The surface that the binder covered was a patch of largely hydrophobic β-strand residues, bordered by a helix and by loops bearing charged side chains. It belonged to a glycosyltransferase subfamily 4-like N-terminal domain-containing protein from Alkalilimnicola ehrlichii, and the binder was a nanobody. All structures and binding effects described here were model predictions, not experimental findings.

Target sequence: MSKRVLHLRGSSAFLGAEHVVLELARQSHRYGFEAVIGIPLESDQPEPELVRFAEQEDIRVQRLPCKGRFDAGLARRLQRCVRQNAIDLIHSHGYKEDFYALLARSGVPLVATNHLWKRSTWALRSYAKIDGYVLRHFDHTVAVSQPIYQEMLAAGIAPEKLSKIPNGIDPNRFEPARGNQTR

Starting nanobody: QVQLVESGGGSVQAGGSLRLSCAASGSTFRIRIVGWFRQAPGKEREGVAALLVLIRSTYYADSVKGRFTVSLDNAKNTVYLQMNSLKPEDTALYYCAANQNFFAPPLDQGQYDYWGQGTQVTVSA

Predicted complex (target, then binder):
């Protein structure tokens, strides 16, 4: 029986991180997973493009209502989602997703991929620092590049819980699974 | 650095069982996938079974599915391959391998960074 992974990503854009999430979900059976994509949504906003692309490929999507900048209820809804969908692993893809995954106390392992810590504003620098602390509590973390790997080490994330997986996903060159998953 | 040592190989008649062990030492907390591979005389090395450590997800080649079981003993840092209903075709040098890459095809030997020396399994008719 395949294990189920919840890929947690809330974004209205379809950029590098969303491409990674979709590709991980596409290829999940090769890694022994069944993928579910979890999307935090504010009630009056349009659905992200990630939802459309995932559903076109029959990948299951779980919409998670989120009210405002901080919603403690989202953590409870995430915990319920994990239980109801028999999720075996949460894989978060963003600092808000990391925070809610930890807050949910779902009882499953937590893995995070850090696609980029933005530092262009005071707020973004603060979020990056908080995320560095949050990620220390994760079971595993992934950096998508050498610079990000070094930032995560500097933030105090233990090397034994940190992998570098360079972005080997070429959006222009998806091949059968044997050829391009490991970079 | 991770070091891997296989044990448990030997000779057995067809229909018998053997249990291989892969003891890991060194920086074992970096291991995310442990795989078992085998190489029969005159053939290329092939993936047999693998274990994704964090969630204990297991993978098997079609040729061994239902007969072989991989498991983990965290306290001993040891991964086991229980081989039941052995056939002469299972005769091979069996290798334990490991890597840190959480999202790699588990039976693809090119994805593995650390390798043991191998243990011989011989199944007589």
């Amino acid at each position: 029986m395949s294990k189920r992974v919840l890929h947690l990503r809330g974004s209205s854009a379809f950029l590098g991180a969303e491409h990674v999430v979709l590709e991980l979900a596409r290829q999940s059976h090769r890694y022994g997973f069944e993928a579910v994509i979890g999307i935090p949504l504010e009630s009056d906003q349009p659905e992200p493009e990630l939802v459309r692309f995932a559903e076109q490929e029959d990948i299951r999507v779980q919409r998670l209502p989120c009210k405002g900048r901080f919603d403690a209820g989202l953590a409870r809804r995430l915990q319920r989602c994990v239980r109801q969908n028999a999720i075996d692993l949460i894989h978060s893809h963003g600092y808000k997703e990391d925070f809610y995954a930890l807050l949910a106390r779902s009882g499953v392992p937590l893995v995070a991929t850090n696609h980029l810590w933005k530092r262009s504003t005071w707020a973004l620098r603060s979020y990056a620092k908080i995320d560095g602390y949050v990620l220390r509590h994760f079971d595993h973390t992934v950096a998508v590049s050498q610079p990000i790997y070094q930032e995560m080490l500097a933030a105090g994330i233990a090397p034994e819980k940190l992998s570098k997986i360079p972005n080997g996903i070429d959006p222009n060159r998806f091949e059968p699974a044997r050829g391009n998953q490991t970079r | 650095q991770v070091q891997l040592v296989e044990s448990g190989g030997g000779s057995v008649q067809a229909g018998g069982s053997l249990r291989l062990s892969c003891a890991a030492s060194g920086s074992t907390f970096r291991i995310r996938i442990v795989g078992w591979f085998r190489q029969a005389p005159g053939k290329e090395r092939e993936g047999v079974a693998a274990l994704l450590v964090l969630i204990r997800s297991t993978y098997y080649a079609d040729s061994v599915k239902g007969r072989f079981t991989v498991s983990l003993d965290n306290a001993k840092n040891t991964v086991y391959l229980q081989m039941n209903s052995l056939k002469p075709e299972d005769t091979a040098l069996y290798y334990c391998a490991a890597n840190q890459n959480f999202f790699a095809p588990p039976l693809d030997q090119g994805q593995y960074d650390y390798w043991g020396q191998g243990t011989q399994v011989t199944v007589s008719a």

Residues were numbered sequentially along each chain, without an antibody scheme. At the outset, the nanobody's CDR1 lay against the target's His140 and Glu160. CDR2 covered the region around Lys3, Phe33 and Leu89, while CDR3 reached Leu24, Arg30, Tyr31 and His91.

There was reason to expect that the first design, Leu54Asp/Phe102Trp/Pro105Glu, would bind more weakly than the starting nanobody. It could not be placed reliably on the target and was set aside. In CDR2, Leu54 had rested against the target's Pro109 and Asp139, where an aspartate might meet charge repulsion. In CDR3, tryptophan enlarged a residue that had only grazed Phe33 and Val111, and glutamate replaced a rigid proline lying against Arg30 and Tyr31.

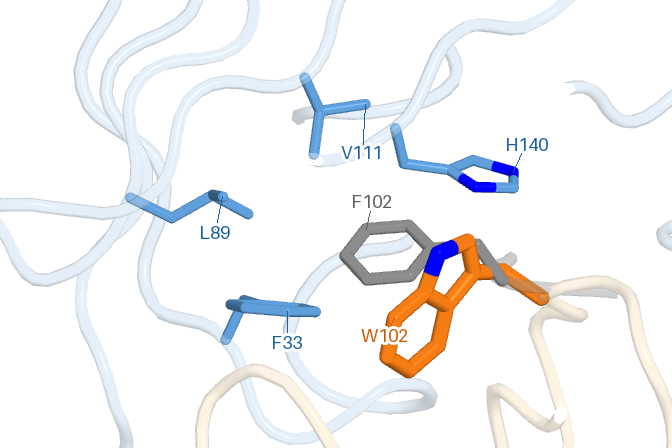
Phe102Trp, laid onto the earlier pose near the target's Phe33, Leu89, Val111 and His140, with the old side chain gray, the new one orange and target residues blue. Only one of the repeated predictions is pictured each time, with dashes for its possible hydrogen bonds; a bond that most other predictions lack is treated as absent in the text.

After Tyr59Leu, the nanobody was predicted to hold the target far more tightly than the starting design did. The CDR2 tyrosine had merely brushed the target's Gly32, whereas leucine settled against both Gly32 and Arg30. An arginine offers a hydrocarbon stem as well as a charge, and the smaller, branched leucine may have fitted alongside it more easily. This became the best design so far.

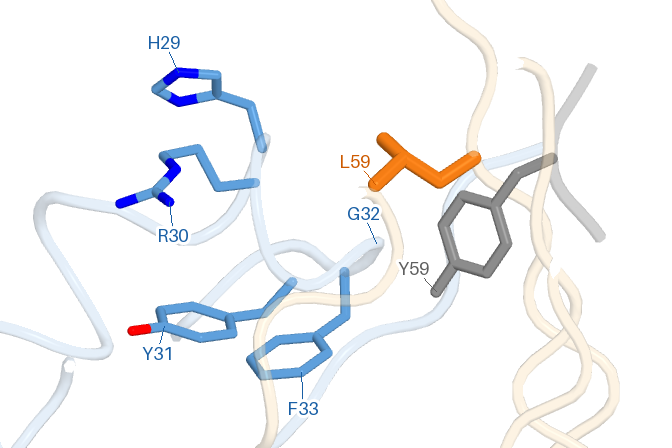
Tyr59Leu beside the target's Arg30, Gly32 and Phe33.

The Arg30Ser/Pro106Ile variant, set against the best design so far, was a much stronger binder in the model. Serine in CDR1 still touched the target's Glu160. Ile106 in CDR3 kept the contact with Tyr31 and added a backbone-to-backbone hydrogen bond with the target's Arg30, plausibly because isoleucine has the amide hydrogen that proline lacks. The nanobody's Gln100 also gained a bond to the backbone of Pro159, although Leu59 left Gly32. Both changes were carried forward, their separate contributions unknown.

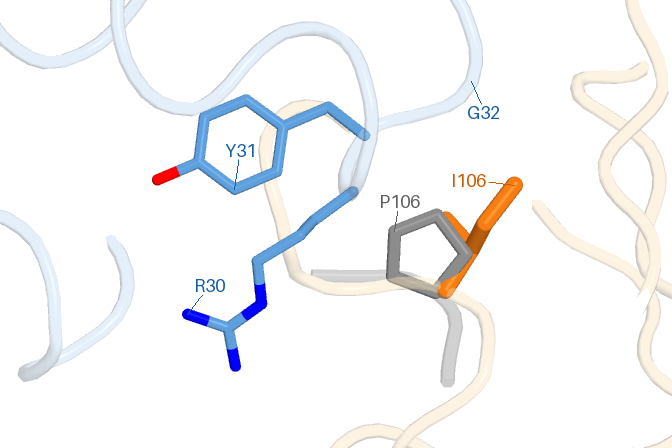
Pro106Ile next to the target's Arg30, Tyr31 and Gly32.

The computed outcome of Ser30Asn/Ser57Tyr/Phe103Leu was a large loss of binding. No dependable complex emerged, and the changes were dropped. Ser30 had touched the target's Glu160, while Ser57 in CDR2 had met Lys3 and bonded to the backbone of Gly32, in a space perhaps too tight for tyrosine. Phe103 in CDR3 had spanned Leu24, Phe33, His91, Val111 and Val142, a broad patch that leucine might cover less fully.

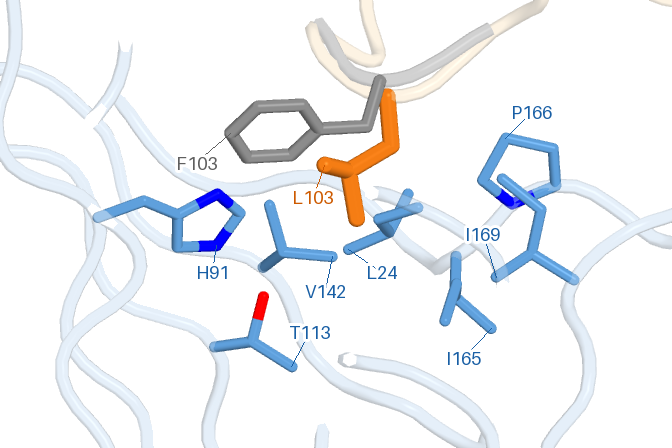
Phe103Leu among the target's Leu24, His91, Val142 and Ile165.

With Ile55Thr/Gln100Ser, predicted affinity fell far below that of the best design so far. Ile55 in CDR2 had nestled among the target's Lys3, Asp88, Leu89 and Pro109, and threonine offered a smaller, more polar surface. Gln100 in CDR3 had hydrogen-bonded to the backbone of Pro159, Glu160 and Leu162, probably beyond a serine's reach. The variant's position on the target was uncertain, and neither change was kept.

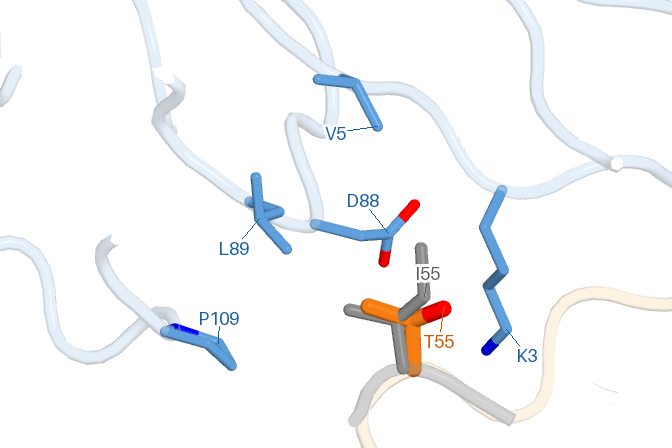
Ile55Thr, laid onto the earlier pose by the target's Lys3, Asp88, Leu89 and Pro109.

For the Ile55Val/Gln100Phe variant, the modelled interface bound worse. Valine retained the target's Lys3 and Leu89 and picked up Phe33, but no longer met Asp88 or Pro109. Phenylalanine, whose ring could not replace the glutamine's hydrogen bonds, only skimmed His140 and Ser163. Either the shorter side chain or the missing amide could have accounted for the decline, and the pair was discarded.

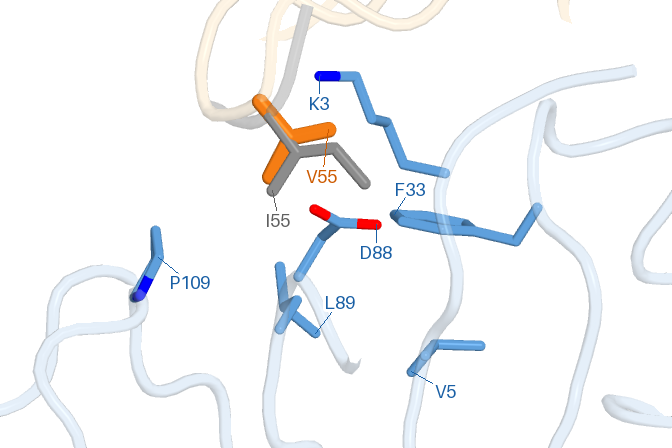
Ile55Val with the target's Lys3, Phe33, Asp88, Leu89 and Pro109.

There was reason to expect that Leu59Tyr, restoring the original residue, would make binding much weaker. Tyrosine lay against the target's Gly32 and even hydrogen-bonded to its backbone, but gave up the contact with Arg30. Across the interface, the nanobody's Gln100 lost its bonds to Pro159 and Leu162. A new hydrogen bond apparently did not repay what was disturbed elsewhere. Leucine stayed, having now been favored in two different backgrounds.

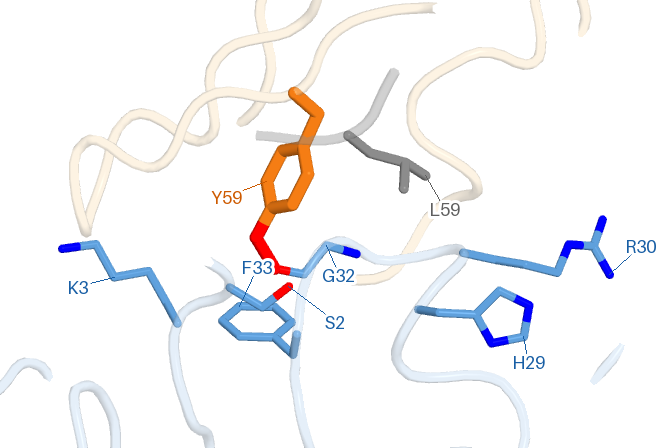
Leu59Tyr near the target's Arg30, Gly32 and Phe33.

After Phe29Ile, the nanobody was predicted to hold on about as tightly as the best design so far. The CDR1 phenylalanine had been in marginal contact with the target's Glu160, and isoleucine sat more fully against it. A hydrophobic side chain seemed to have little to gain beside this charged loop residue, and the change was not adopted.

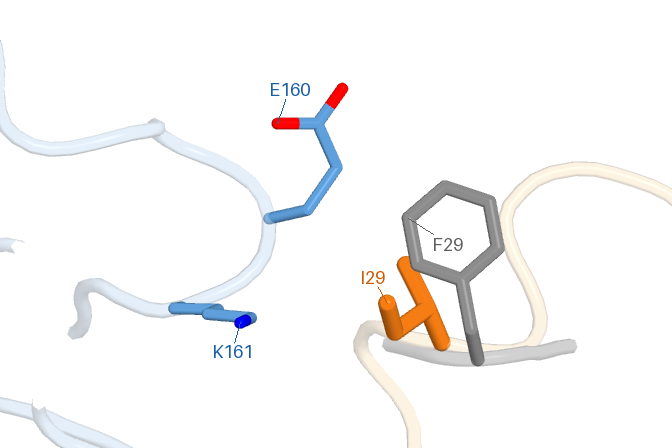
Phe29Ile beside the target's Glu160 and Lys161.

The Ile106Lys variant was computed to be a far weaker binder than the best design so far. Isoleucine had leaned on the target's Tyr31 while its backbone bonded to Arg30. Lysine could in principle make the same backbone bond, yet no credible binding arrangement was found. The side chain therefore seemed to matter too, perhaps because lysine traded a compact hydrophobic surface for a positive charge near an arginine. Isoleucine was retained.

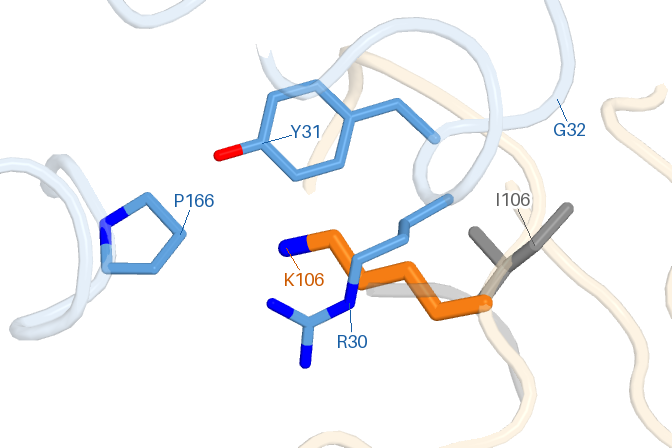
Ile106Lys, laid onto the earlier pose by the target's Arg30 and Tyr31.

The predicted outcome of Ile55Val/Leu59Tyr/Pro105Asn was a steep loss of binding. The model gave no trustworthy placement, and the design went no further. It shortened the side chain beside the target's Leu89 and Pro109, and exchanged the proline against Arg30 and Tyr31 for a more flexible, polar residue. Since Leu59Tyr had been costly by itself, the result said little about the other two changes.

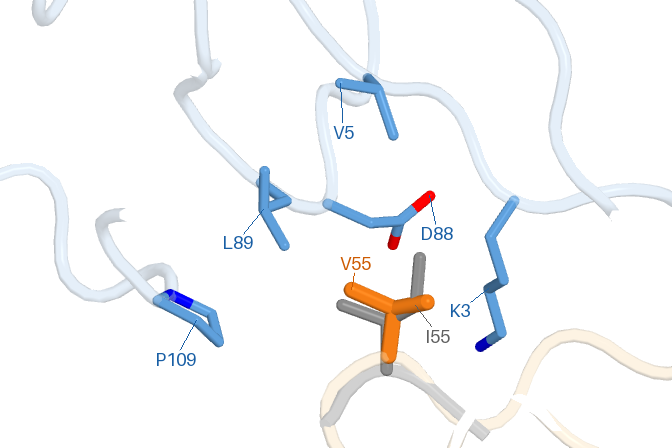
Ile55Val, laid onto the earlier pose near the target's Lys3, Leu89 and Pro109.

With Phe29Ser/Phe102Ile/Ile106Leu, predicted affinity improved over the best design so far. Ser29, like its predecessor, hardly reached the target's Glu160, and Leu106 preserved both the backbone bond to Arg30 and the contact with Tyr31. The clearest difference was at position 102, where phenylalanine had touched Leu89 and isoleucine instead lay against Val111 and His140. A branched side chain may have suited those strand residues better, though it was never tested alone. All three changes were carried forward.

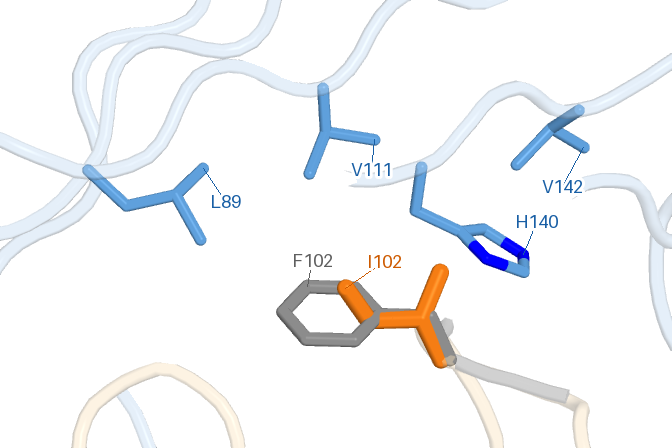
Phe102Ile among the target's Leu89, Val111, His140 and Val142.

For the Leu54Pro/Leu59Asn variant, the computed interface bound far worse. Proline met the target's His140 in place of Leu89 and Asp139, and asparagine lost Arg30 and scarcely reached Gly32. The whole nanobody shifted: its Arg32 exchanged a backbone bond with Asp139 for bonds to Pro159, Leu162 and Ser163, and its Ile55 left Lys3. The two leucines may have helped to seat CDR2, and both were kept.

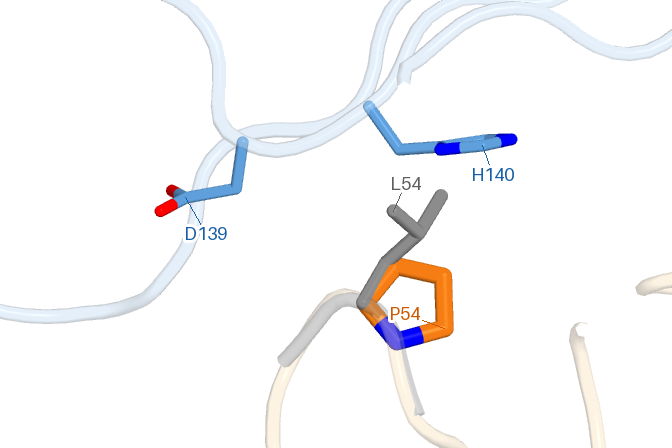
Leu54Pro by the target's Asp139 and His140, with the old binder laid onto the new pose.

There was reason to expect that Leu54Val/Phe103Tyr/Leu106Phe would weaken binding greatly. Valine shortened the residue that reached the target's Leu89 and Asp139. Tyrosine brought a hydroxyl into the largely nonpolar site formed by Leu24, Tyr31, Phe33, His91 and Val111, and phenylalanine added bulk beside Tyr31. Each looked conservative, but together they left the docking unresolved and were abandoned.

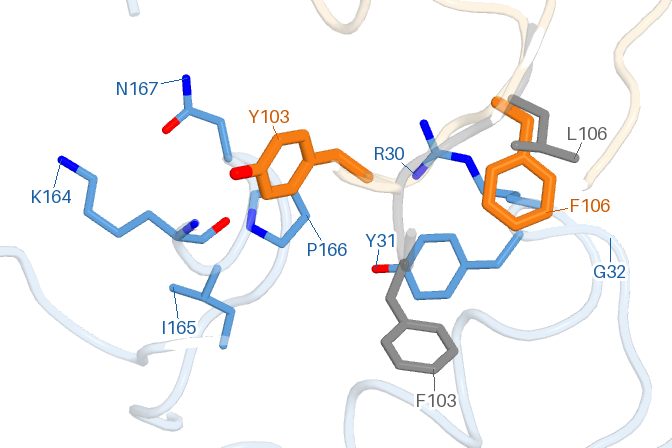
Phe103Tyr and Leu106Phe, laid onto the earlier pose near the target's Arg30, Tyr31 and Pro166.

After Ser57His, the modelled nanobody held the target much more loosely than the best design so far did. Histidine kept the serine's contacts with the target's Lys3 and Gly32, and added a bond to the backbone of Met1 and a contact with Ser2. These local gains did not explain the result. The nanobody's Leu59 did lose the target's Arg30, however, suggesting that the larger ring displaced a useful neighbor. Serine remained.

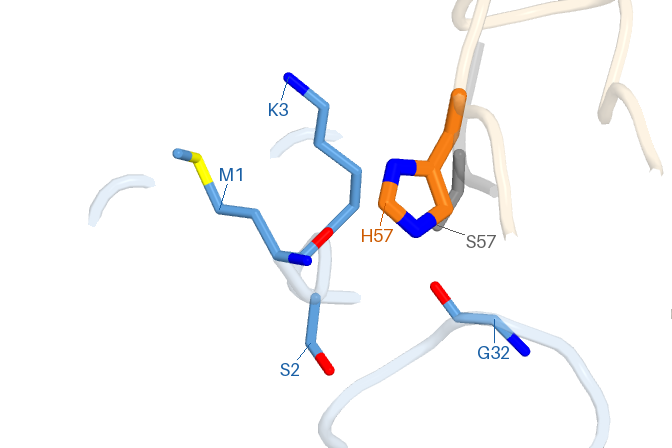
Ser57His with the target's Met1, Ser2, Lys3 and Gly32.

The Ser29Asn/Ile55Thr/Phe103Leu variant, compared with the best design so far, was predicted to be a much weaker binder. It yielded no convincing complex and was not pursued. Position 29 had been peripheral, so the likelier causes were the polar threonine beside the target's Leu89 and Pro109 and the removal of the ring from Leu24, Phe33 and His91. Both changes had appeared in earlier large losses, though never alone.

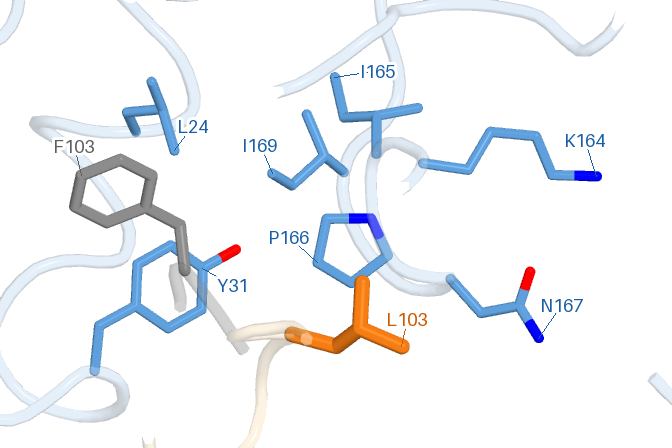
Phe103Leu, laid onto the earlier pose near the target's Leu24, Tyr31 and Ile165.

The expected outcome of Arg56Lys was no real change in binding. Both side chains at this CDR2 position carried a positive charge, and both only glanced off the target's Lys3. With so little contact at stake the exchange seemed immaterial, and arginine was left in place.

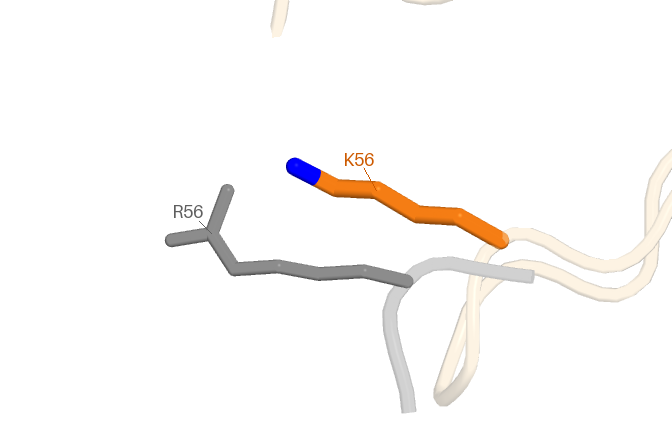
Arg56Lys, with no target residue close enough to be drawn.

The best design overall was the one completed by Phe29Ser/Phe102Ile/Ile106Leu. It differed from the start by Phe29Ser/Arg30Ser/Tyr59Leu/Phe102Ile/Pro106Leu and was predicted to bind far better, through a confidently modelled interface.

Final nanobody: QVQLVESGGGSVQAGGSLRLSCAASGSTSSIRIVGWFRQAPGKEREGVAALLVLIRSTLYADSVKGRFTVSLDNAKNTVYLQMNSLKPEDTALYYCAANQNIFAPLLDQGQYDYWGQGTQVTVSA

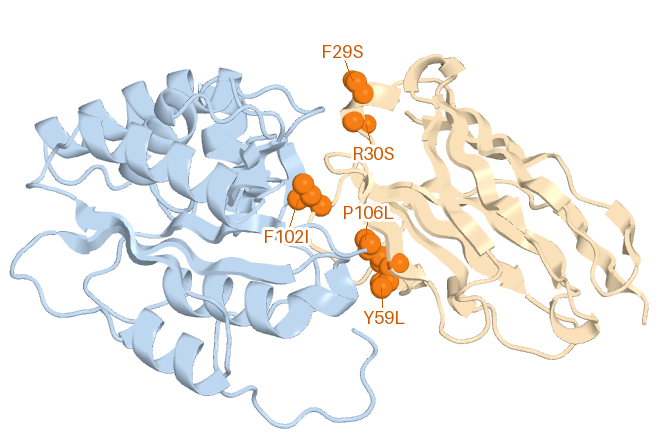
The final complex, with the target pale blue, the nanobody pale orange and the side chains that differed from the start as orange spheres.

The predictions favored a binder that covered the target's hydrophobic patch and hydrogen-bonded to the backbone around it. In CDR3, that meant Phe103 over the target's Leu24, Phe33 and His91, Ile102 against Val111 and His140, and Pro105 beside Arg30 and Tyr31. Position 106 was best served by leucine or isoleucine, with a backbone able to bond to the target's Arg30. In CDR2, the preferred set was Leu54 and Ile55 around the target's Leu89, a small serine at 57, and Leu59 against Arg30. The nanobody's Gln100 and Arg32 supplied polar anchors to the loop around Glu160 and to Asp139 and His140, respectively. Positions 29 and 56 appeared tolerant, and serine sufficed at 30.

The clearest things to avoid, each tested alone, were tyrosine at 59, histidine at 57 and lysine at 106. Replacing Leu54, Ile55, Gln100, Phe103 or Pro105 also accompanied predicted losses, but only in combination with other changes. On this surface, an extra hydrogen bond was not favored when it came at the expense of contacts already in place.